Fitting a helical minibinder to a JAB domain-containing protein

A protein surface that mixes oily side chains with polar and charged ones sets a binder a double task: to cover the hydrocarbon closely without stranding polar groups away from water. The target here, a JAB domain-containing protein from Gammaproteobacteria, offers such a surface, assembled from helices, strands and loops. The binder is a 68-residue miniprotein with two helices.

Target sequence: MVKLTLPAEWRVRLIDELERAGSHEIGGIVMGEQLAPGEFRIAEMTFQRRGGLVASFVRNAKWALYSLCNFFSRTEHRYQQFNYLGEWHSHPLFAPAPSKRDHATMIDLTCHGETGANFLILMIARLDASRSLEGSVTVYLPNGTVGAGILRDDESLGRRGRAIE

Starting binder sequence: DIKKVLKKLRKDEKKFMKELYAFAFDLQNNYSKYSDEELPKKEKKKLKKMEKQFDKLLKRVEKELKKQ

Folding the sequences together gives this model.
């Protein structure tokens, strides 16, 4: 079971971006830190409009590449601990879960035999009417297995800013 | 036609994202050899190739938009 922690700073940023996007879908890539086997923390997300003009979609893909390379540089090329985890996007008008098309896309990305892919995640997010974040995590394995993951807030890390050292 | 261009670009985007995933996981699988180094020469070459593919796609899109 994959556990994915959404740190407070990224949760705040995500809520702001979702509110600003309104009914428009946004999304991007998710890069993270491995905390333990099957346990990850989001270390960076990108925020891009989906379904826009053709030129903007091509620019979004180029931005994802540069964002990933910048992430590797900032994490000192520790690829086993800090790496690409998958994608996220919003469902502003729908359930915060993958559609049939989402599943098919992710299965295709994981199963069609490119070397190096071990698993991919898809995080789906939305805001409810009270500006509360709802989300889901789904894990896709190379053998076609699809499993549910757990999206967690940073509560398990306690109150770091309050600790007396 | 813009519809045809959009279909082709979505197909090309999917292929690009597959290459990005493969690039990231190739680094992860081979990382034990490169833990304290910048991207290996082989991986830098892959990155440049991906950038070139991407720039070609962008130029094609811009050309097709001029026809509208």
């Amino acid at each position: 079971m994959v556990k994915l922690t959404l740190p407070a700073e990224w949760r705040v940023r995500l809520i702001d971006e979702l509110e600003r996007a309104g009914s428009h879908e946004i999304g991007g890539i998710v890069m993270g830190e491995q905390l333990a086997p099957g346990e990850f923390r989001i270390a960076e997300m990108t925020f891009q409009r989906r379904g826009g003009l053709v030129a903007s979609f091509v620019r979004n893909a180029k931005w994802a590449l540069y964002s990933l390379c910048n992430f590797f540089s900032r994490t000192e090329h520790r690829y086993q601990q800090f790496n690409y985890l998958g994608e996220w996007h919003s469902h502003p008008l729908f359930a915060p879960a993958p559609s049939k098309r989402d599943h098919a896309t992710m299965i295709d990305l994981t199963c069609h035999g490119e070397t190096g892919a071990n698993f991919l995640i898809l995080m789906i997010a939305r805001l409810d009417a009270s500006r509360s974040l709802e989300g889901s995590v789904t894990v896709y394995l190379p053998n076609g297995t699809v499993g549910a993951g757990i999206l967690r807030d940073d509560e398990s890390l306690g109150r770091r800013g309050r600790a007396i050292e | 036609d813009i519809k045809k261009v959009l279909k082709k670009l979505r197909k090309d985007e999917k292929k690009f994202m597959k290459e990005l995933y493969a690039f990231a996981f190739d680094l992860q699988n081979n990382y034990s050899k490169y833990s304290d180094e910048e991207l290996p020469k082989k991986e830098k070459k892959k990155l440049k190739k991906m950038e070139k593919q991407f720039d070609k796609l962008l130029k094609r899109v811009e050309k097709e938009l001029k026809k509208q």

All structures and effects on binding below are judgments from computer modelling, and none has been measured. Each step mutates the incumbent, meaning the best design so far, and is compared with it.

1. Problem: Suppose Leu58→Ile is introduced in the binder's second helix. What happens to binding? Solution: Predicted binding stays about level. The mutation keeps the side chain's size and oiliness while moving its branch closer to the backbone. Neither design can be placed reliably on the target, so there are no contacts to compare. The starting design remains the incumbent.

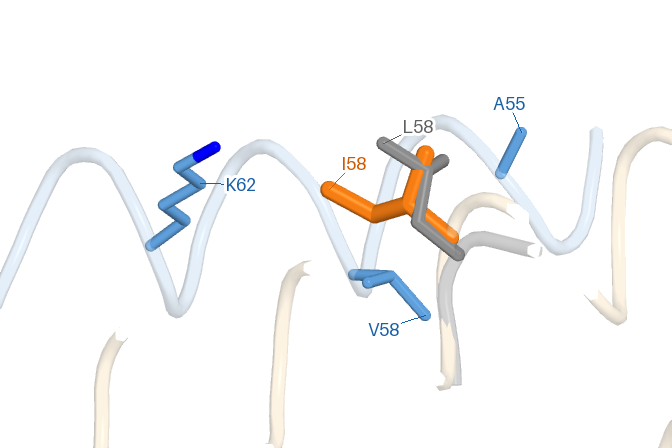
Leu58→Ile, with the old side chain in gray, the new one in orange, and target Ala55, Val58 and Lys62 in blue. These views use one predicted model apiece and draw its polar contacts as dashes; some don't hold up in repeat predictions, and the text doesn't count them.

2. Problem: Would the Leu6→Met/Leu27→Tyr variant, altered in the first helix, bind more weakly than the incumbent, or more strongly? Solution: More weakly, by prediction. One leucine becomes a flexible thioether and the other a larger ring with a hydroxyl. Without a trustworthy pose for either design, the loss cannot be traced to a contact or to one mutation. Both are dropped.

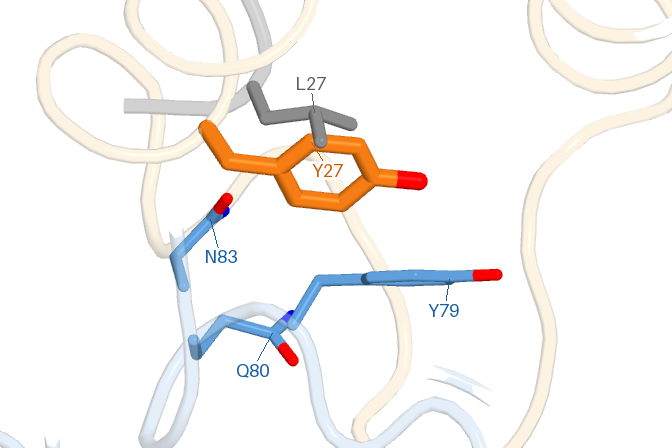
Leu27→Tyr with target Tyr79, Gln80 and Asn83, the old binder superimposed on the new pose.

3. Problem: True or false: with Leu47→Met in the second helix, the binder no longer binds as well as the incumbent. Solution: False; it is expected to bind about as well. Methionine is an unbranched nonpolar residue of similar volume. The binding arrangement stays unresolved, and Leu47 is retained.

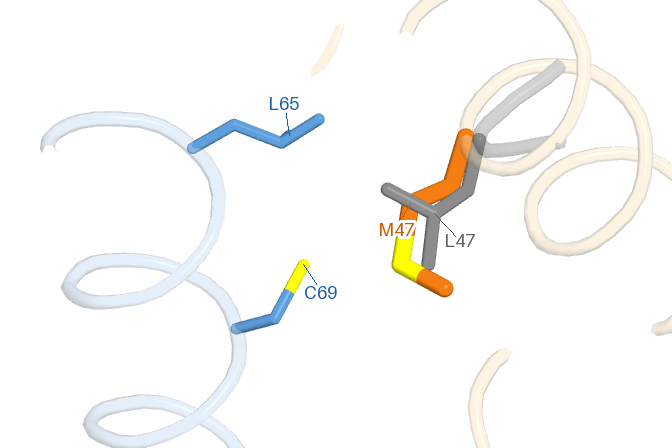
Leu47→Met with target Leu65 and Cys69.

4. Problem: The first helix receives Lys14→Val/Ala22→Pro. What happens to binding? Solution: Predicted binding decreases. Proline lacks the backbone NH that a helix uses for hydrogen bonding, and valine is a poorer helix former than lysine. A disturbed helix is therefore plausible, although neither design docks clearly and the mutations are not tested apart. The incumbent stands.

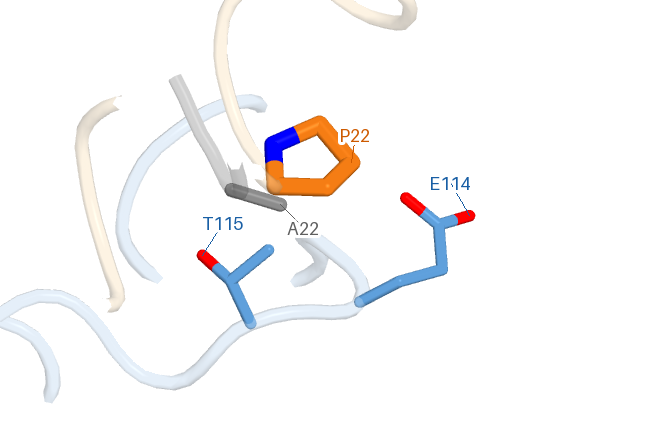
Ala22→Pro with target Glu114 and Thr115.

5. Problem: Would Gln28→His, in the first helix, make binding weaker or stronger? Solution: Probably neither; the predictions are roughly equal. An amide gives way to an imidazole ring, and both can donate and accept hydrogen bonds. No dependable pose emerges, so no partner can be named. Gln28 stays.

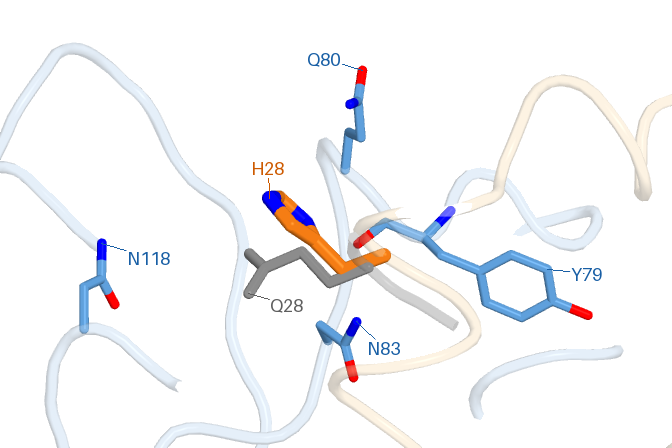
Gln28→His with target Tyr79, Gln80, Asn83 and Asn118.

6. Problem: True or false: Phe16→Leu/Lys18→Tyr, both in the first helix, leaves binding weaker than the incumbent's. Solution: False; computed binding is about the same. Unlike the incumbent, this variant can be placed on the target. Its Tyr18 rests against target His112, while its Leu16 finds no lasting partner. The tyrosine contact comes with no overall advantage, and the pair is not kept.

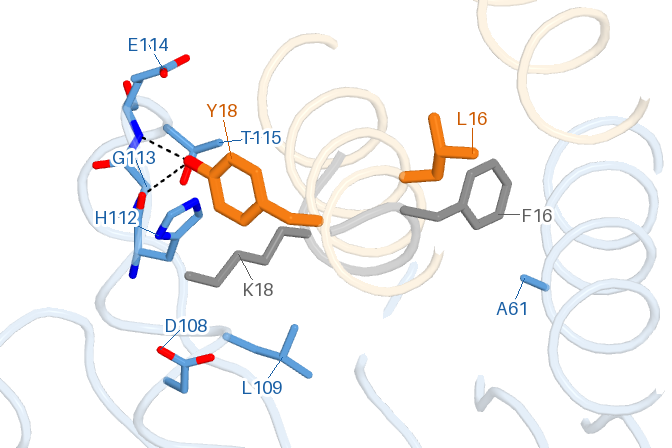
Phe16→Leu/Lys18→Tyr with target residues including Ala61, Asp108, Leu109 and His112.

7. Problem: Suppose Leu6→Arg/Phe54→Trp is introduced. How does binding respond? Solution: In the model, it stays put. The first helix gains a positive charge and the second a larger aromatic ring, but the binder's placement is uncertain before and after. The tie thus says little about what these positions need in a formed interface. The starting design continues.

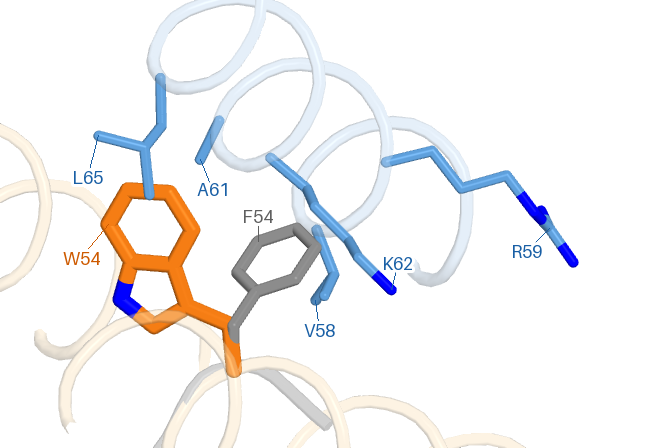
Phe54→Trp with target Val58, Arg59, Ala61, Lys62 and Leu65.

8. Problem: Would the Lys18→Glu/Tyr31→Phe variant bind more weakly than the incumbent, or more strongly? Solution: More weakly, the prediction suggests. These first-helix mutations reverse a charge and remove a hydroxyl. Neither design settles convincingly on the target, so contacts offer no explanation. Both mutations are discarded.

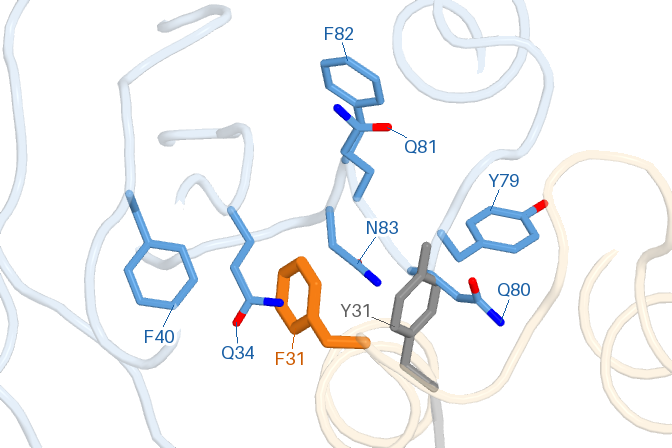
Tyr31→Phe with target residues including Tyr79, Gln80, Phe82 and Asn83, the old binder superimposed on the new pose.

9. Problem: True or false: with Phe25→Met/Leu57→Ile, the binder no longer binds as well as the incumbent. Solution: False; it is now predicted to bind better. A defined pose appears, with binder Met25 in the first helix lying against target Asn118, and binder Ile57 in the second against target Val58. Flexible methionine may fit beside the Asn118 loop more easily than a rigid ring, but either mutation could be responsible. This variant becomes the incumbent.

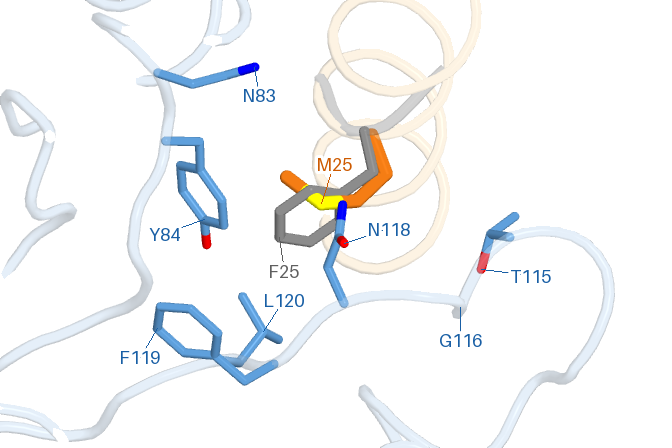
Phe25→Met with target residues including Asn83, Tyr84, Asn118 and Phe119.

10. Problem: The binder receives Leu20→Asp/Glu38→Asp. What happens to binding? Solution: Predicted binding falls sharply, and the pose becomes unreliable. In the incumbent, Leu20 of the first helix nestles against target Leu65 and Leu68, whereas Glu38 of the second only grazes target His77. Pressing a carboxylate against leucines would cost it its water with nothing in return. That makes Asp20 the likelier cause, though it is not tested alone. Neither mutation is kept.

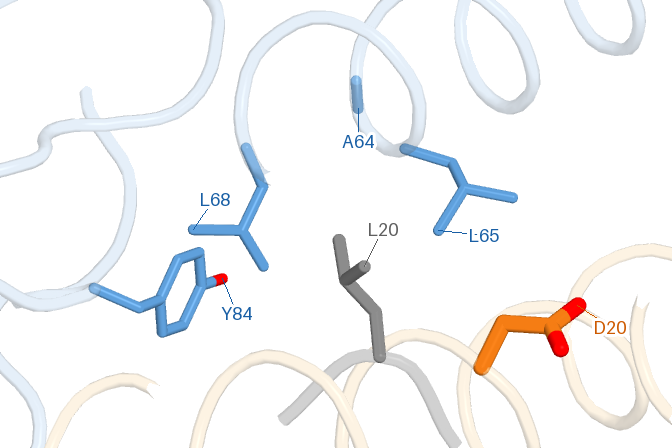
Leu20→Asp with target Ala64, Leu65, Leu68 and Tyr84, the variant superimposed on the earlier design's pose.

11. Problem: Would Met17→Arg, in the first helix, make binding weaker or stronger? Solution: Stronger, by prediction. Binder Met17 only brushes target Ile29, Tyr84, Glu87 and Leu109. Arg17 forms a salt bridge with Glu87, on a target strand, and packs against Leu109; binder Leu20 also gains contact with target Tyr84. Arginine probably suits this spot because its long stem can lie along a nonpolar neighbor while its tip pairs with the acid. Arg17 joins the incumbent.

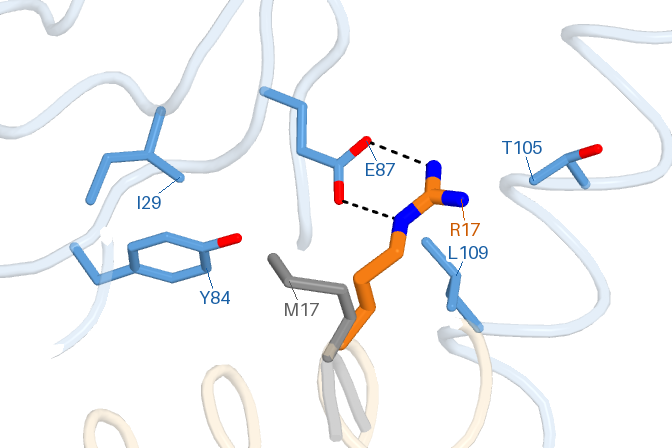
Met17→Arg with target Ile29, Tyr84, Glu87, Thr105 and Leu109.

12. Problem: True or false: Ala24→Met/Leu58→Tyr leaves binding weaker than the incumbent's. Solution: True; modelled binding is far weaker, and no reliable pose survives. In the incumbent's first helix, Ala24 sits against target Tyr84 and makes a backbone hydrogen bond to target Asn83. In its second, Leu58 meets target Val58. Both replacements add bulk where the proteins already touch, so crowding at either site could explain the loss. The incumbent is unchanged.

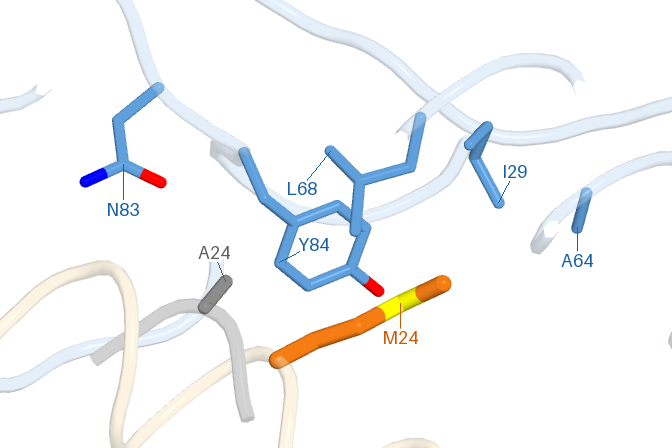
Ala24→Met with target Ile29, Ala64, Leu68, Asn83 and Tyr84.

13. Problem: Suppose Phe16→Trp/Met25→Tyr is introduced in the first helix. What happens to binding? Solution: Computed binding drops steeply. The incumbent's Phe16 covers target Ala61 and Leu65, and its Met25 touches target Asn118, but the variant cannot be positioned with confidence. Tryptophan may be too large for the space against the target helix. Tyrosine also restores a ring at position 25, where the earlier, mostly unplaced designs have phenylalanine. The effects cannot be separated, and both mutations are dropped.

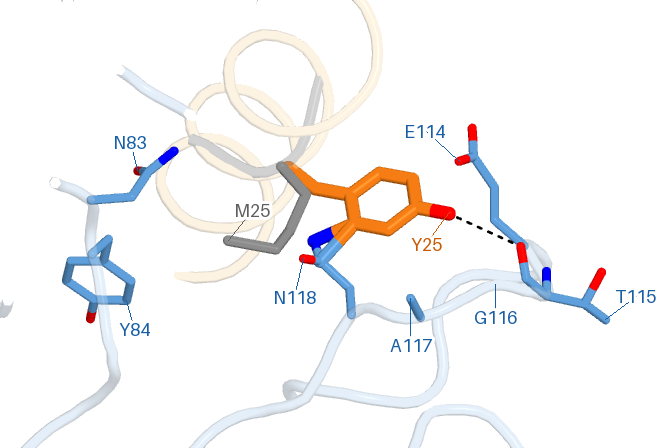
Met25→Tyr with target residues including Asn83, Tyr84, Thr115 and Asn118.

14. Problem: Would the Gln28→Gly variant bind more weakly than the incumbent, or more strongly? Solution: It is expected to bind more weakly. Binder Gln28 leans on target Gln80, makes a backbone hydrogen bond to it, and also hydrogen bonds to target Asn118. Glycine preserves only the backbone bond. Farther away, binder Phe54 loses contact with target Val58, while binder Val61 picks up target Ala55. The missing side-chain contacts with these loops, and glycine's tendency to loosen helices, are both plausible causes. Gln28 is retained.

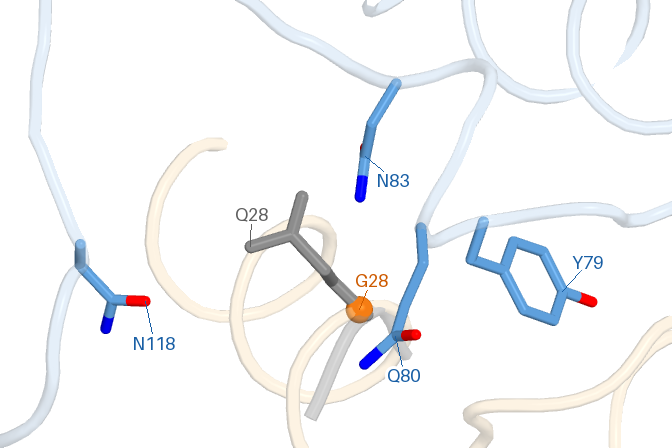
Gln28→Gly with target Tyr79, Gln80, Asn83 and Asn118.

15. Problem: True or false: with Ala22→Asn/Pro40→Ile, the binder no longer binds as well as the incumbent. Solution: False; it is predicted to bind far better. Position 22, in the first helix, has no stable target partner before or after. Early in the second helix, Pro40 merely skims target Tyr79, whereas Ile40 packs against target His77. Binder Phe16, Phe23 and Tyr31 gain contacts with target Ala64, Phe72 and Gln80, respectively. Meanwhile binder Leu6 leaves target Val54, and binder Lys18 gives up its packing and salt bridge with target Asp108. Replacing proline may help the binder reseat against the His77 loop, but neither mutation can be credited alone. Both enter the incumbent.

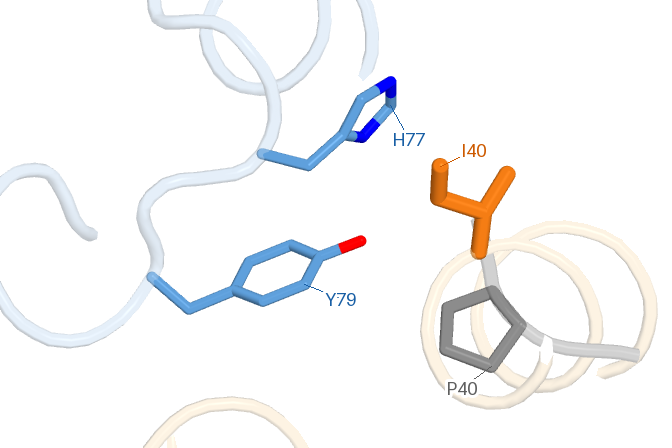
Pro40→Ile with target His77 and Tyr79.

16. Problem: The second helix receives Leu47→Val. What happens to binding? Solution: Predicted binding stays about where it is. Binder Leu47 reaches target Leu65, Tyr66 and Cys69, while the shorter valine reaches only Leu65. Binder Tyr31 gains a contact with target Arg78. That gain may offset the loss, or leucine's extra reach may matter little. The incumbent keeps Leu47.

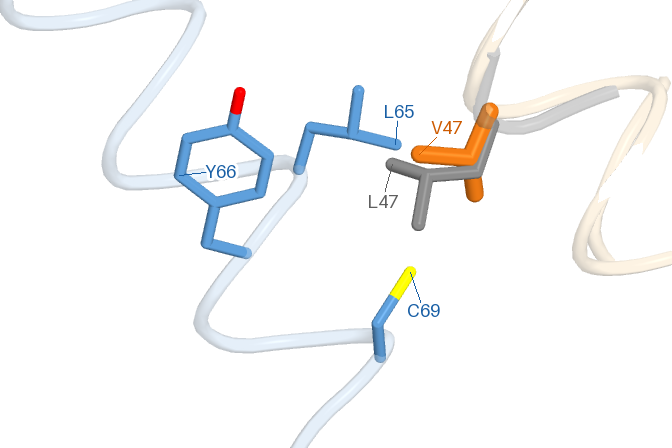
Leu47→Val with target Leu65, Tyr66 and Cys69.

The best design overall is the one from step 15, carrying Met17→Arg/Ala22→Asn/Phe25→Met/Pro40→Ile/Leu57→Ile. It is predicted to bind far better than the starting design, and its interface is modelled with confidence.

Final binder sequence: DIKKVLKKLRKDEKKFRKELYNFAMDLQNNYSKYSDEELIKKEKKKLKKMEKQFDKILKRVEKELKKQ

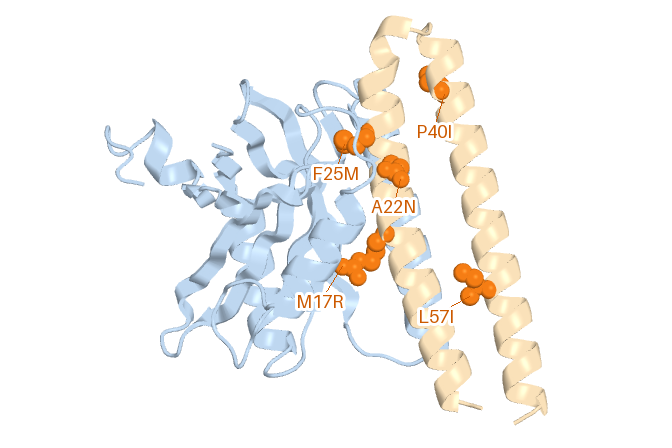
The final complex, with the target in pale blue, the binder in pale orange, and side chains that differ from the start as orange spheres.

The predictions favor a binder that lays a nonpolar face along the target helix running from Val54 to Phe72. Binder Phe16, Leu20 and Phe23 supply it from the first helix, and Leu47, Met50, Phe54 and Leu58 from the second, with target Leu65 at the center. Valine serves about as well as leucine at position 47. Binder Tyr21, never mutated here, extends the packing to target Tyr84, Thr110, Phe119 and Leu120.

Around that face, the best-isolated preferences are arginine at binder position 17, paired with target Glu87, and glutamine over glycine at 28, beside target Gln80. Paired mutations point less firmly to a small residue at 24 against target Tyr84, flexible methionine at 25 against target Asn118, and isoleucine at 40 against target His77. Binder Asn22 and Ile57 accompany gains but have no steady target contact in the final model.

Besides glycine at 28, the predictions discourage an acid at binder position 20, added bulk at the pairs 16/25 and 24/58, and proline at 22 within the first helix, although these last warnings all rest on mutations made together.